# Reading a nanobody interface on dephospho-CoA kinase, swap by swap

The starting design is a 118-residue nanobody that sets all three CDR loops against dephospho-CoA kinase from Vibrio vulnificus. The structures and the effect of every swap are computed predictions, not measurements.

Target sequence: MALVIGLTGGIASGKTTVANLFQQHFAIDIVDADIVARQVVAPGSAGLAAIVDHFGADILTREGELDRGQLRQRIFAHAEEKQWLNALLHPMIRRKMIEDLAQVSSPYALLVVPLLVENQLQTLCDRVLVVDVEEKTQLQRTMDRDGVDEQQVRAILKAQASRHERLALADDVIKNESKDQDLLQQITDLHQKYLAMSKQNR

Starting nanobody: EVQLVESGGGLVQAGGSLRLSCAASGFTFSFFRMGWYRQAPGKQRVVVASILSNGITVYPDSVKGRFTISRDNAKNTVYLQMNSLKPEDTAVYYCAKKGLGAKGELHWGQGTQVTVSS

Predicted structure:
């Protein structure tokens, strides 16, 4: 079973850029938690069928896809419906991620997650890699990218794991401030470490 | 086999300083996050400092800049400099290696007693 690197970072940290560079330069396979979550409720999936059975066909768009906006409305004020949905989906997502990780052909794999604090996803990772930027950098990048003011961005940051909390879990860190040249060198160094560790785990 | 051997504990008066050392063997030291934990009588073992393989340090708010972790990868050694010691710092201090896994299995040393008298 391949060594699994849990890749995470705060808003605007650049974790997608880091994942793409691992893939582009070193052919490292990526399992992305957001993609898996969408796949388990895609048309034709058992997840979508169960959601339709529970909520009715009104939960579908005209194209037969899950209407995520309407689902959000149905569970917003109903904690029991949210609990039902999570109990349905969490095992499906976890099983799909395990299946995808078993099919990895690279020496190690990246498991890309937006938040690495959920217990069920944490148990899939052998090491935690945090893409780290200072809070002021997160603020500036998010304001520039999304056109929102500082107060709105600080509300988003407060809703996420703090930089301190992410670093408390990290095995390795990539610093992604303003210099992209340093990024590839950090990735190259980590790639060599992860190769060495994957051979030791055989 | 992973081995961690702590030293440098002892009795010290409040306001004093101690430097703990941890000699590590049995693994590729430079690859792993290391830490210092402490356990006071009747309390849970808690982290007081961590250091990543590249030298980045992480401290909980409770130690407020009084403790400094460092590592020497050439000597396979991790250190804890403790300054401005208080009686509430009295505990057994453990060196730890974070293993595989997101929360990581921790490999522990035997611990070294630190006693701070008023």
């Amino acid at each position: 079973m391949a060594l699994v690197i849990g890749l995470t970072g705060g808003i605007a940290s650049g974790k997608t850029t880091v994942a793409n560079l691992f893939q582009q330069h070193f052919a490292i396979d990526i399992v992305d938690a957001d993609i898996v979550a969408r796949q388990v409720v895609a048309p034709g999936s058992a997840g979508l069928a169960a959601i339709v059975d529970h909520f009715g066909a009104d939960i579908l768009t005209r194209e037969g896809e899950l209407d995520r906006g309407q689902l959000r409305q149905r569970i917003f004020a109903h904690a029991e419906e949210k609990q039902w949905l999570n109990a349905l989906l969490h095992p499906m997502i976890r099983r799909k991620m395990i299946e995808d990780l078993a099919q990895v052909s690279s020496p190690y794999a990246l498991l890309v997650v937006p938040l690495l604090v959920e217990n069920q996803l944490q148990t899939l990772c052998d090491r935690v890699l945090v893409v780290d930027v200072e809070e002021k950098t997160q603020l500036q990048r998010t304001m520039d990218r999304d056109g929102v003011d500082e107060q709105q961005v600080r509300a988003i940051l407060k809703a996420q794991a703090s930089r301190h909390e992410r670093l408390a879990l990290a095995d390795d860190v990539i610093k992604n401030e303003s210099k992209d040249q340093d990024l590839l060198q950090q990735i190259t160094d980590l790639h060599q470490k992860y190769l060495a560790m994957s051979k030791q785990n055989r | 086999e992973v081995q961690l051997v702590e030293s440098g504990g002892g009795l010290v008066q409040a306001g004093g300083s101690l430097r703990l050392s941890c000699a590590a063997s049995g693994f590729t030291f430079s690859f792993f996050r290391m830490g210092w934990y402490r356990q006071a009588p009747g309390k849970q073992r808690v982290v007081v400092a961590s250091i990543l393989s590249n030298g980045i340090t992480v401290y909980p708010d409770s130690v407020k800049g009084r403790f400094t972790i460092s590592r020497d990868n050439a000597k396979n050694t991790v250190y804890l400099q403790m300054n401005s010691l208080k009686p509430e710092d009295t505990a057994v201090y453990y060196c730890a290696k974070k293993g595989l896994g997101a929360k990581g299995e921790l490999h522990w040393g035997q611990g070294t007693q630190v006693t701070v008298s008023s």

Numbering runs sequentially along each chain, with no antibody scheme. Every residue mentioned with a number of 119 or higher is the target's, and the rest are the binder's.

The site centers on target residues L167 to K175, where a helix runs through a short loop into a strand. From CDR1, R33 hydrogen-bonds to the backbone there, while F31 and F32 lean on a separate target helix around M197. CDR2 lays L52, I56 and V58 along the central stretch. In CDR3, K98 forms a salt bridge with target D171, and residues 101 to 103 reach the region from N119 to D126.

Each variant is built on the working design, meaning the best one so far, and compared with it.

## 1. G101->K

The complex with the binder bearing G101->K is likely about as tight as the starting one, so glycine stays. In CDR3, G101 makes a backbone-to-backbone hydrogen bond with target D126. Lysine only brushes C125 and D126, and binder K98 loses its packing against D171. The contacts don't explain why these losses cost so little.

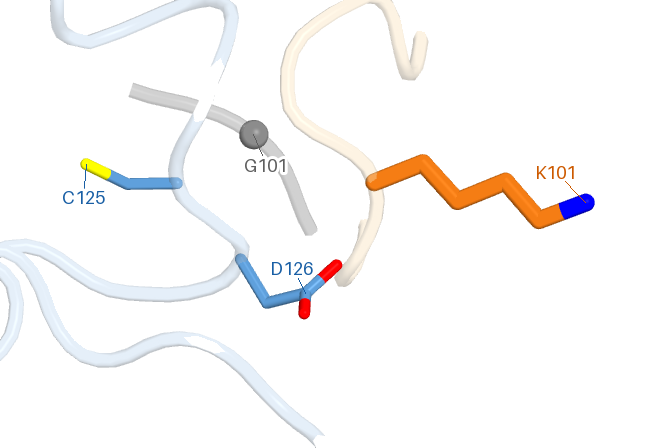
G101->K beside target C125 and D126, with the old side chain in gray, the new one in orange and target residues in blue. Each close-up shows one of several predicted models, with close polar atoms joined by dashes; only those that persist from model to model count as bonds in the text.

## 2. F31->Q, Y59->S and K98->S

After F31->Q, Y59->S and K98->S, predicted affinity is far lower. The swaps touch all three loops: F31 rests on target K193, A196 and M197, the Y59 backbone bonds to H164, and K98 pairs with D171. The variant cannot be placed reliably, so there are no new contacts to read. Losing both an aromatic ring and a salt bridge is a plausible cause, but the swaps can't be separated.

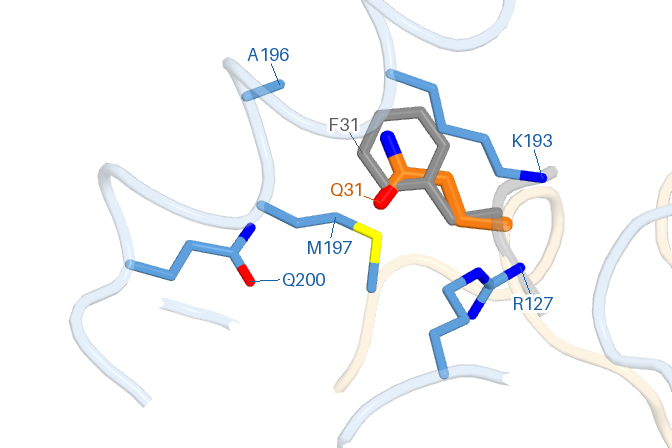
F31->Q with target R127, K193, A196, M197 and Q200.

## 3. F31->Q and K103->T

Looking at F31->Q with K103->T, the predicted binding verdict is strongly unfavorable. Again no dependable arrangement emerges. Glutamine puts a polar amide where the F31 ring covered a target helix, and threonine is probably too short for the hydrogen bond K103 makes to target N119. Two poor variants now share F31->Q, which makes it a suspect, though neither tests it alone.

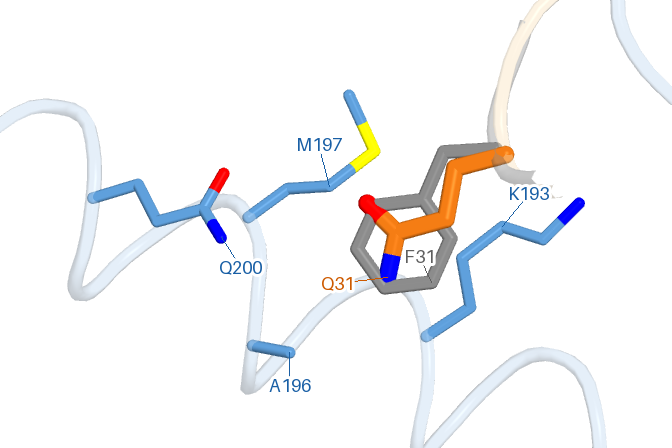
F31->Q, laid onto the earlier design's pose, near target K193, A196, M197 and Q200.

## 4. L52->V

What L52->V does, basically, is boost predicted binding, and it enters the working design. In CDR2, leucine lies across target A170 through V173, whereas valine touches just D172 and V173. Its neighbors gain, however: S53 and N54 hydrogen-bond to the backbones of D171 and V173 respectively, and I56 reaches L167. The benefit may come from how the whole loop settles against the strand, so it needn't mean that this spot requires a small residue.

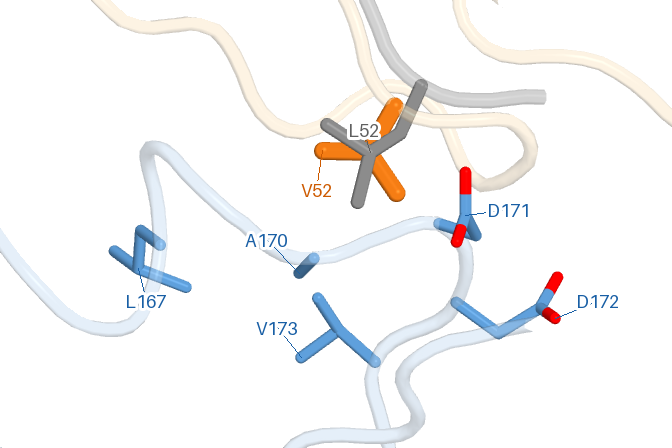
L52->V with target L167 and A170 through V173.

## 5. S53->L and K103->D

Once S53->L and K103->D are made, the modelled interaction is badly undermined. S53 hydrogen-bonds to target D172, K193 and the D171 backbone, while leucine, lacking a hydroxyl, merely rests against K193. Aspartate at 103 reverses the charge, gives up the N119 bond and only grazes T123.

The binder also shifts. Its K64 finds a salt bridge with target E134 and K98 engages L169, but F31 leaves K193 and A196, and F32 leaves M197. The new contacts apparently don't cover the losses.

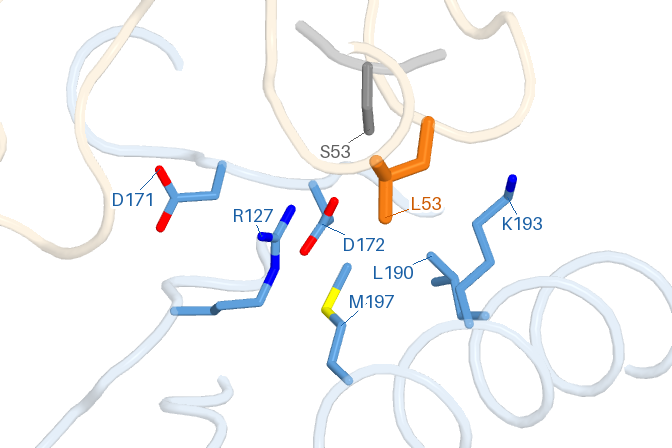
S53->L among target D171, D172, L190 and K193.

## 6. A102->G

Per the model, A102->G probably leaves recognition of the target intact, and alanine is retained. Removing this CDR3 methyl group ends the contact with target Q122, but the main-chain hydrogen bond to C125 survives. That suggests the methyl itself contributes little.

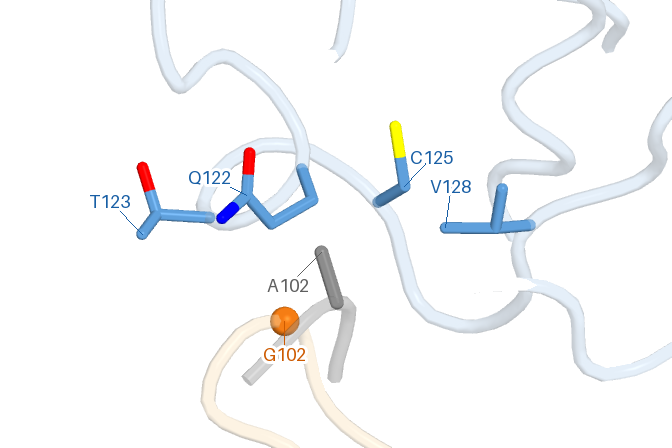
A102->G beside target Q122, T123, C125 and V128.

## 7. L100->P

With L100->P, the complex is likely about as tight as with the working design, which stays unchanged. Leucine and proline both merely skim the target near D126 and R127. Elsewhere, binder V52, S53 and G101 gain contacts with D171, while F31 loses A196, F32 loses M197 and I56 loses L167. CDR3 seems to accept proline's restricted backbone, with gains and losses roughly cancelling.

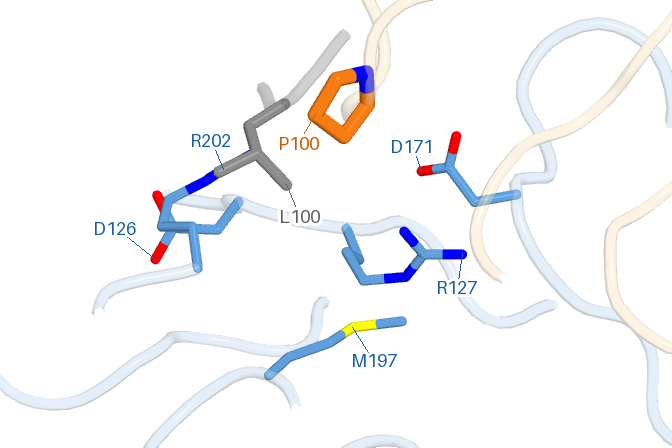
L100->P with target D126, R127, D171, M197 and R202.

## 8. R33->I, L100->N and K103->Y

After R33->I, L100->N and K103->Y, computed affinity is much lower, and the binder has no trustworthy placement. R33 hydrogen-bonds to the backbone of target L167, A168 and A170, where a helix ends and carbonyl oxygens are typically left available. An isoleucine side chain can't donate to them. That may be the trouble, but the variant also replaces the lysine bonded to N119 and the lightly engaged L100.

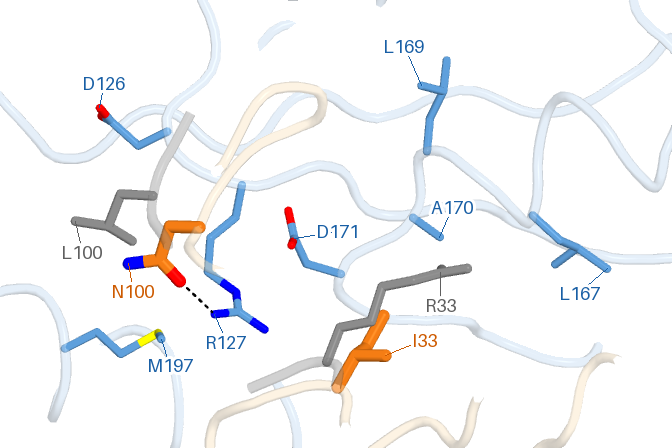
R33->I and L100->N with target D126, R127, L167, A170 and D171.

## 9. S30->M and R33->N

For S30->M with R33->N, the computed verdict on binding is heavily unfavorable. No reliable structure comes out for this CDR1 pair. S30 has only a glancing contact with target K193, so it has little to lose, although methionine adds bulk. Asparagine can donate hydrogen bonds, but it is neutral and much shorter than arginine, hinting that polarity alone isn't enough at 33.

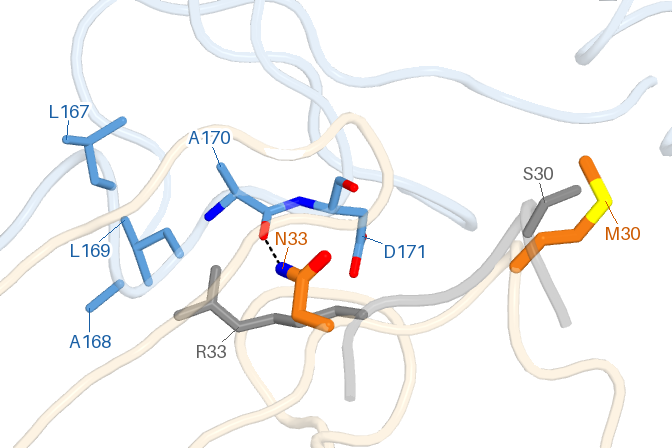
R33->N and S30->M with target L167 through D171.

## 10. K103->T

What K103->T does on its own is reduce predicted binding. The hydrogen bond to target N119 disappears, and threonine makes only faint contact with T123, so reach probably matters here. The drop is smaller than in variant 3, suggesting that F31->Q added harm there, though the two backgrounds differ at position 52.

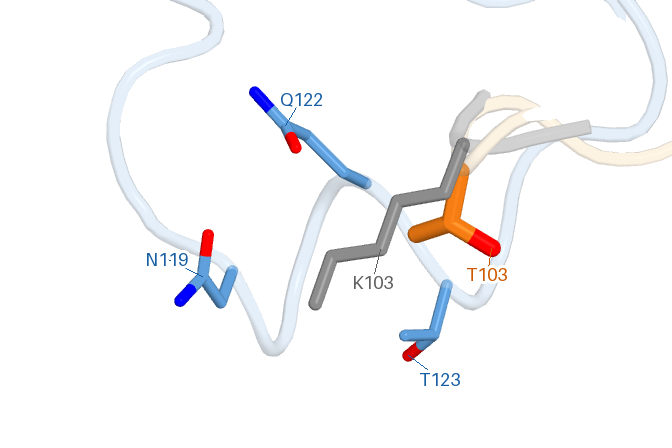
K103->T near target N119, Q122 and T123.

## 11. R33->K and I56->V

Once R33->K and I56->V are made, the predicted interaction is strengthened, and both carry forward. Lysine keeps the positive charge and the bonds to the target backbone at A168 and A170, but drops the one to L167. Valine holds V173 while letting go of L167 and K175. Nearby, binder V52 trades D172 for D171, and S53 loses its bonds to both aspartates.

These thinner contacts don't explain the gain, and neither swap can claim it alone.

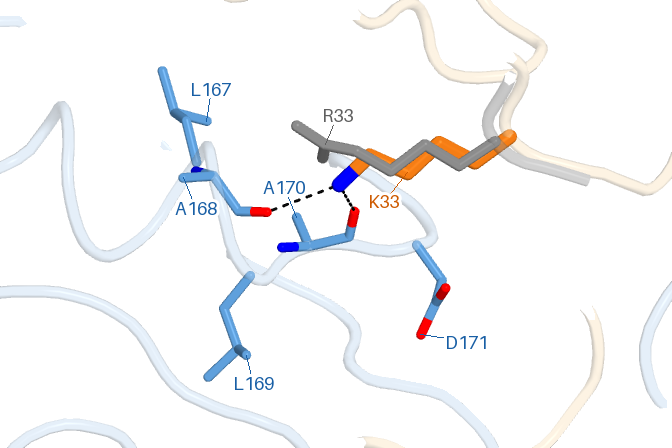
R33->K beside target L167 through D171.

## 12. F31->N and S53->Y

Per the model, F31->N with S53->Y probably impairs recognition severely. Asparagine keeps the backbone bond to target R127 and still touches K193 and M197, but loses A196. Tyrosine exchanges serine's hydrogen bond to K193 for packing against L190, and binder A102 moves from Q122 to T123. The result fits a preference for a hydrophobic ring at 31, a small polar group at 53, or both.

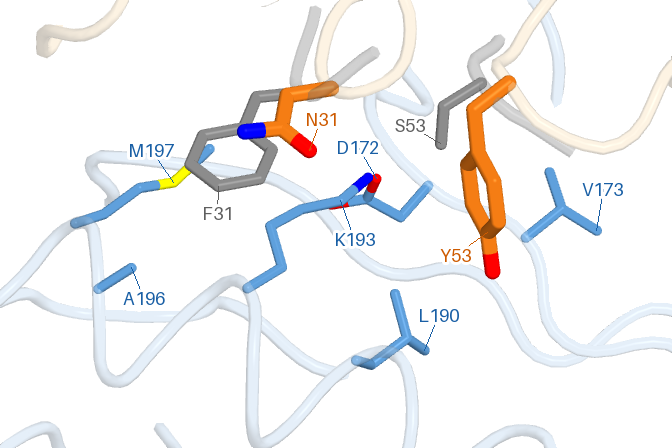
F31->N and S53->Y with target L190, K193, A196 and M197.

## 13. F32->Y, V52->F and L100->P

The complex with the binder bearing F32->Y, V52->F and L100->P is likely tighter, and all three join the working design. Where valine touches target D171 and V173, phenylalanine spreads over L167 and A170 through V173. Binder K33 and K98 gain bonds to the backbones of L167 and L169 respectively, and V56 reaches K175.

The other side lightens. Y32 leaves M197 and just brushes R127, proline gives up the packing that L100 has by now made on R127 and M197, and F31 loses A196. Broader coverage of the central stretch is a reasonable explanation, but F52 isn't tested alone.

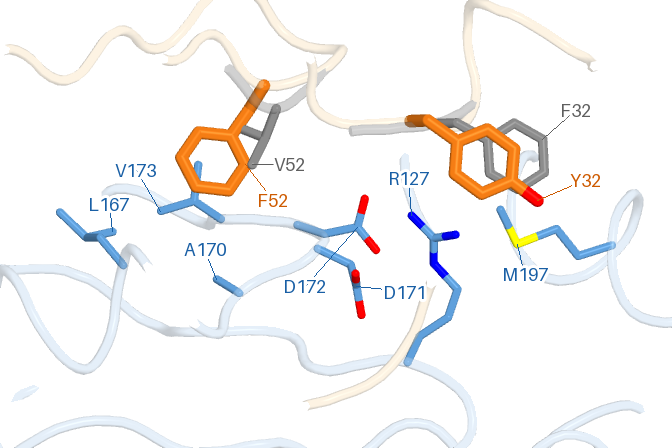
V52->F and F32->Y with target R127, L167, A170 through V173 and M197.

## 14. V56->L, G101->V and A102->L

After V56->L, G101->V and A102->L, expected affinity is far lower. G101 in the working design uses its backbone to bond with target D126 and D171. Valine lies against D126 and R127 but makes neither bond. L102 loses alanine's Q122 contact, and L56 keeps V173 but not K175. Added bulk may crowd CDR3, although lysine was tolerated at 101, so size at that position can't be the whole story.

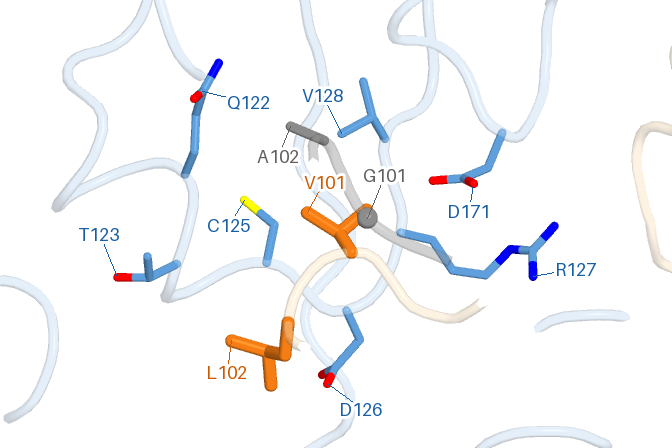
G101->V and A102->L with target Q122, C125, D126, R127 and D171.

## 15. K33->R, V56->I and P100->M

Looking at K33->R, V56->I and P100->M, the modelled binding verdict is unfavorable. Arginine and isoleucine keep the same target partners as the residues they replace. Methionine adds packing on R127 and M197, while binder F52 loses L167. The contacts offer little explanation, but the direction agrees with variant 11, whose two swaps are reversed here. Methionine's share is unknown.

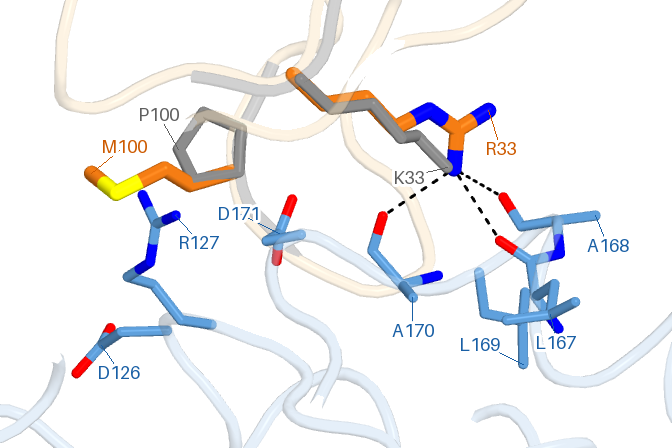
K33->R and P100->M with target D126, R127 and L167 through D171.

## 16. K103->R

What K103->R does, basically, is leave predicted binding about where it was, so lysine stays. At this stage K103 rests against target N119 without a hydrogen bond, and arginine does likewise. Set beside the threonine result, this suggests that either long, positively charged side chain will serve.

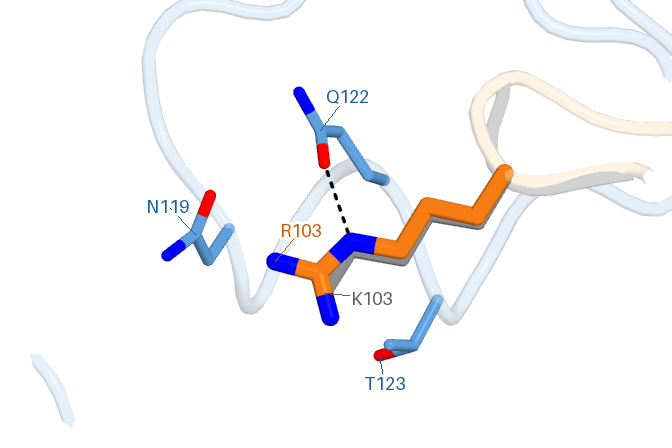
K103->R near target N119, Q122 and T123.

## 17. K33->D

Once K33->D is made, the computed interaction is sharply undermined, and no credible pose remains. Lysine donates hydrogen bonds to the backbone of target L167, A168 and A170. Aspartate is short, can't donate, and would bring negative charge toward those carbonyls and nearby D171. As a lone swap, this is the clearest evidence that position 33 matters.

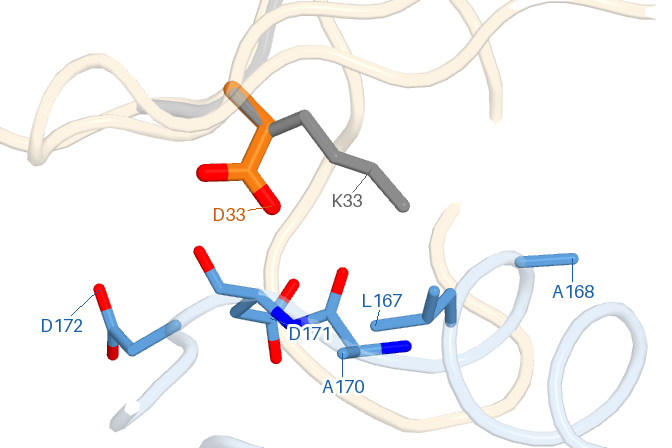
K33->D, laid onto the earlier design's pose, with target L167, A168, A170, D171 and D172.

## The final design and what the target wants

The best design is variant 13, predicted to bind far better than the start. Its net changes are F32->Y, R33->K, L52->F (by way of valine), I56->V and L100->P.

Final sequence: EVQLVESGGGLVQAGGSLRLSCAASGFTFSFYKMGWYRQAPGKQRVVVASIFSNGVTVYPDSVKGRFTISRDNAKNTVYLQMNSLKPEDTAVYYCAKKGPGAKGELHWGQGTQVTVSS

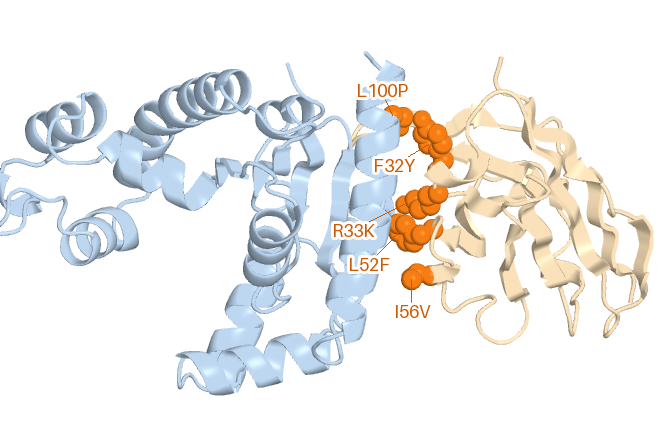
The whole final complex, with the target in pale blue, the binder in pale orange and side chains that differ from the start as orange spheres.

The predictions favor a binder anchored on target L167 to V173. Position 33 needs a long, positive hydrogen-bond donor for the helix end, and lysine paired with V56 does best. F52 covers the adjoining loop and strand, though valine also beats leucine there, so fit seems to count more than size. N54 bonds to the strand's backbone, and K98 pairs with target D171.

On the flanks, the favored designs keep aromatic F31 against target K193 and M197, small polar S53 bonded to K193, and lysine or arginine at 103 beside N119. The evidence for 31, 53 and 98 comes only from combined swaps. Proline at 100 and glycine at 102 are each tolerated.

The predictions argue most directly against aspartate at 33 and threonine at 103. They also disfavor combinations that remove the charge at 33, make 31 polar, enlarge 53, or put bulky hydrophobic residues at both 101 and 102.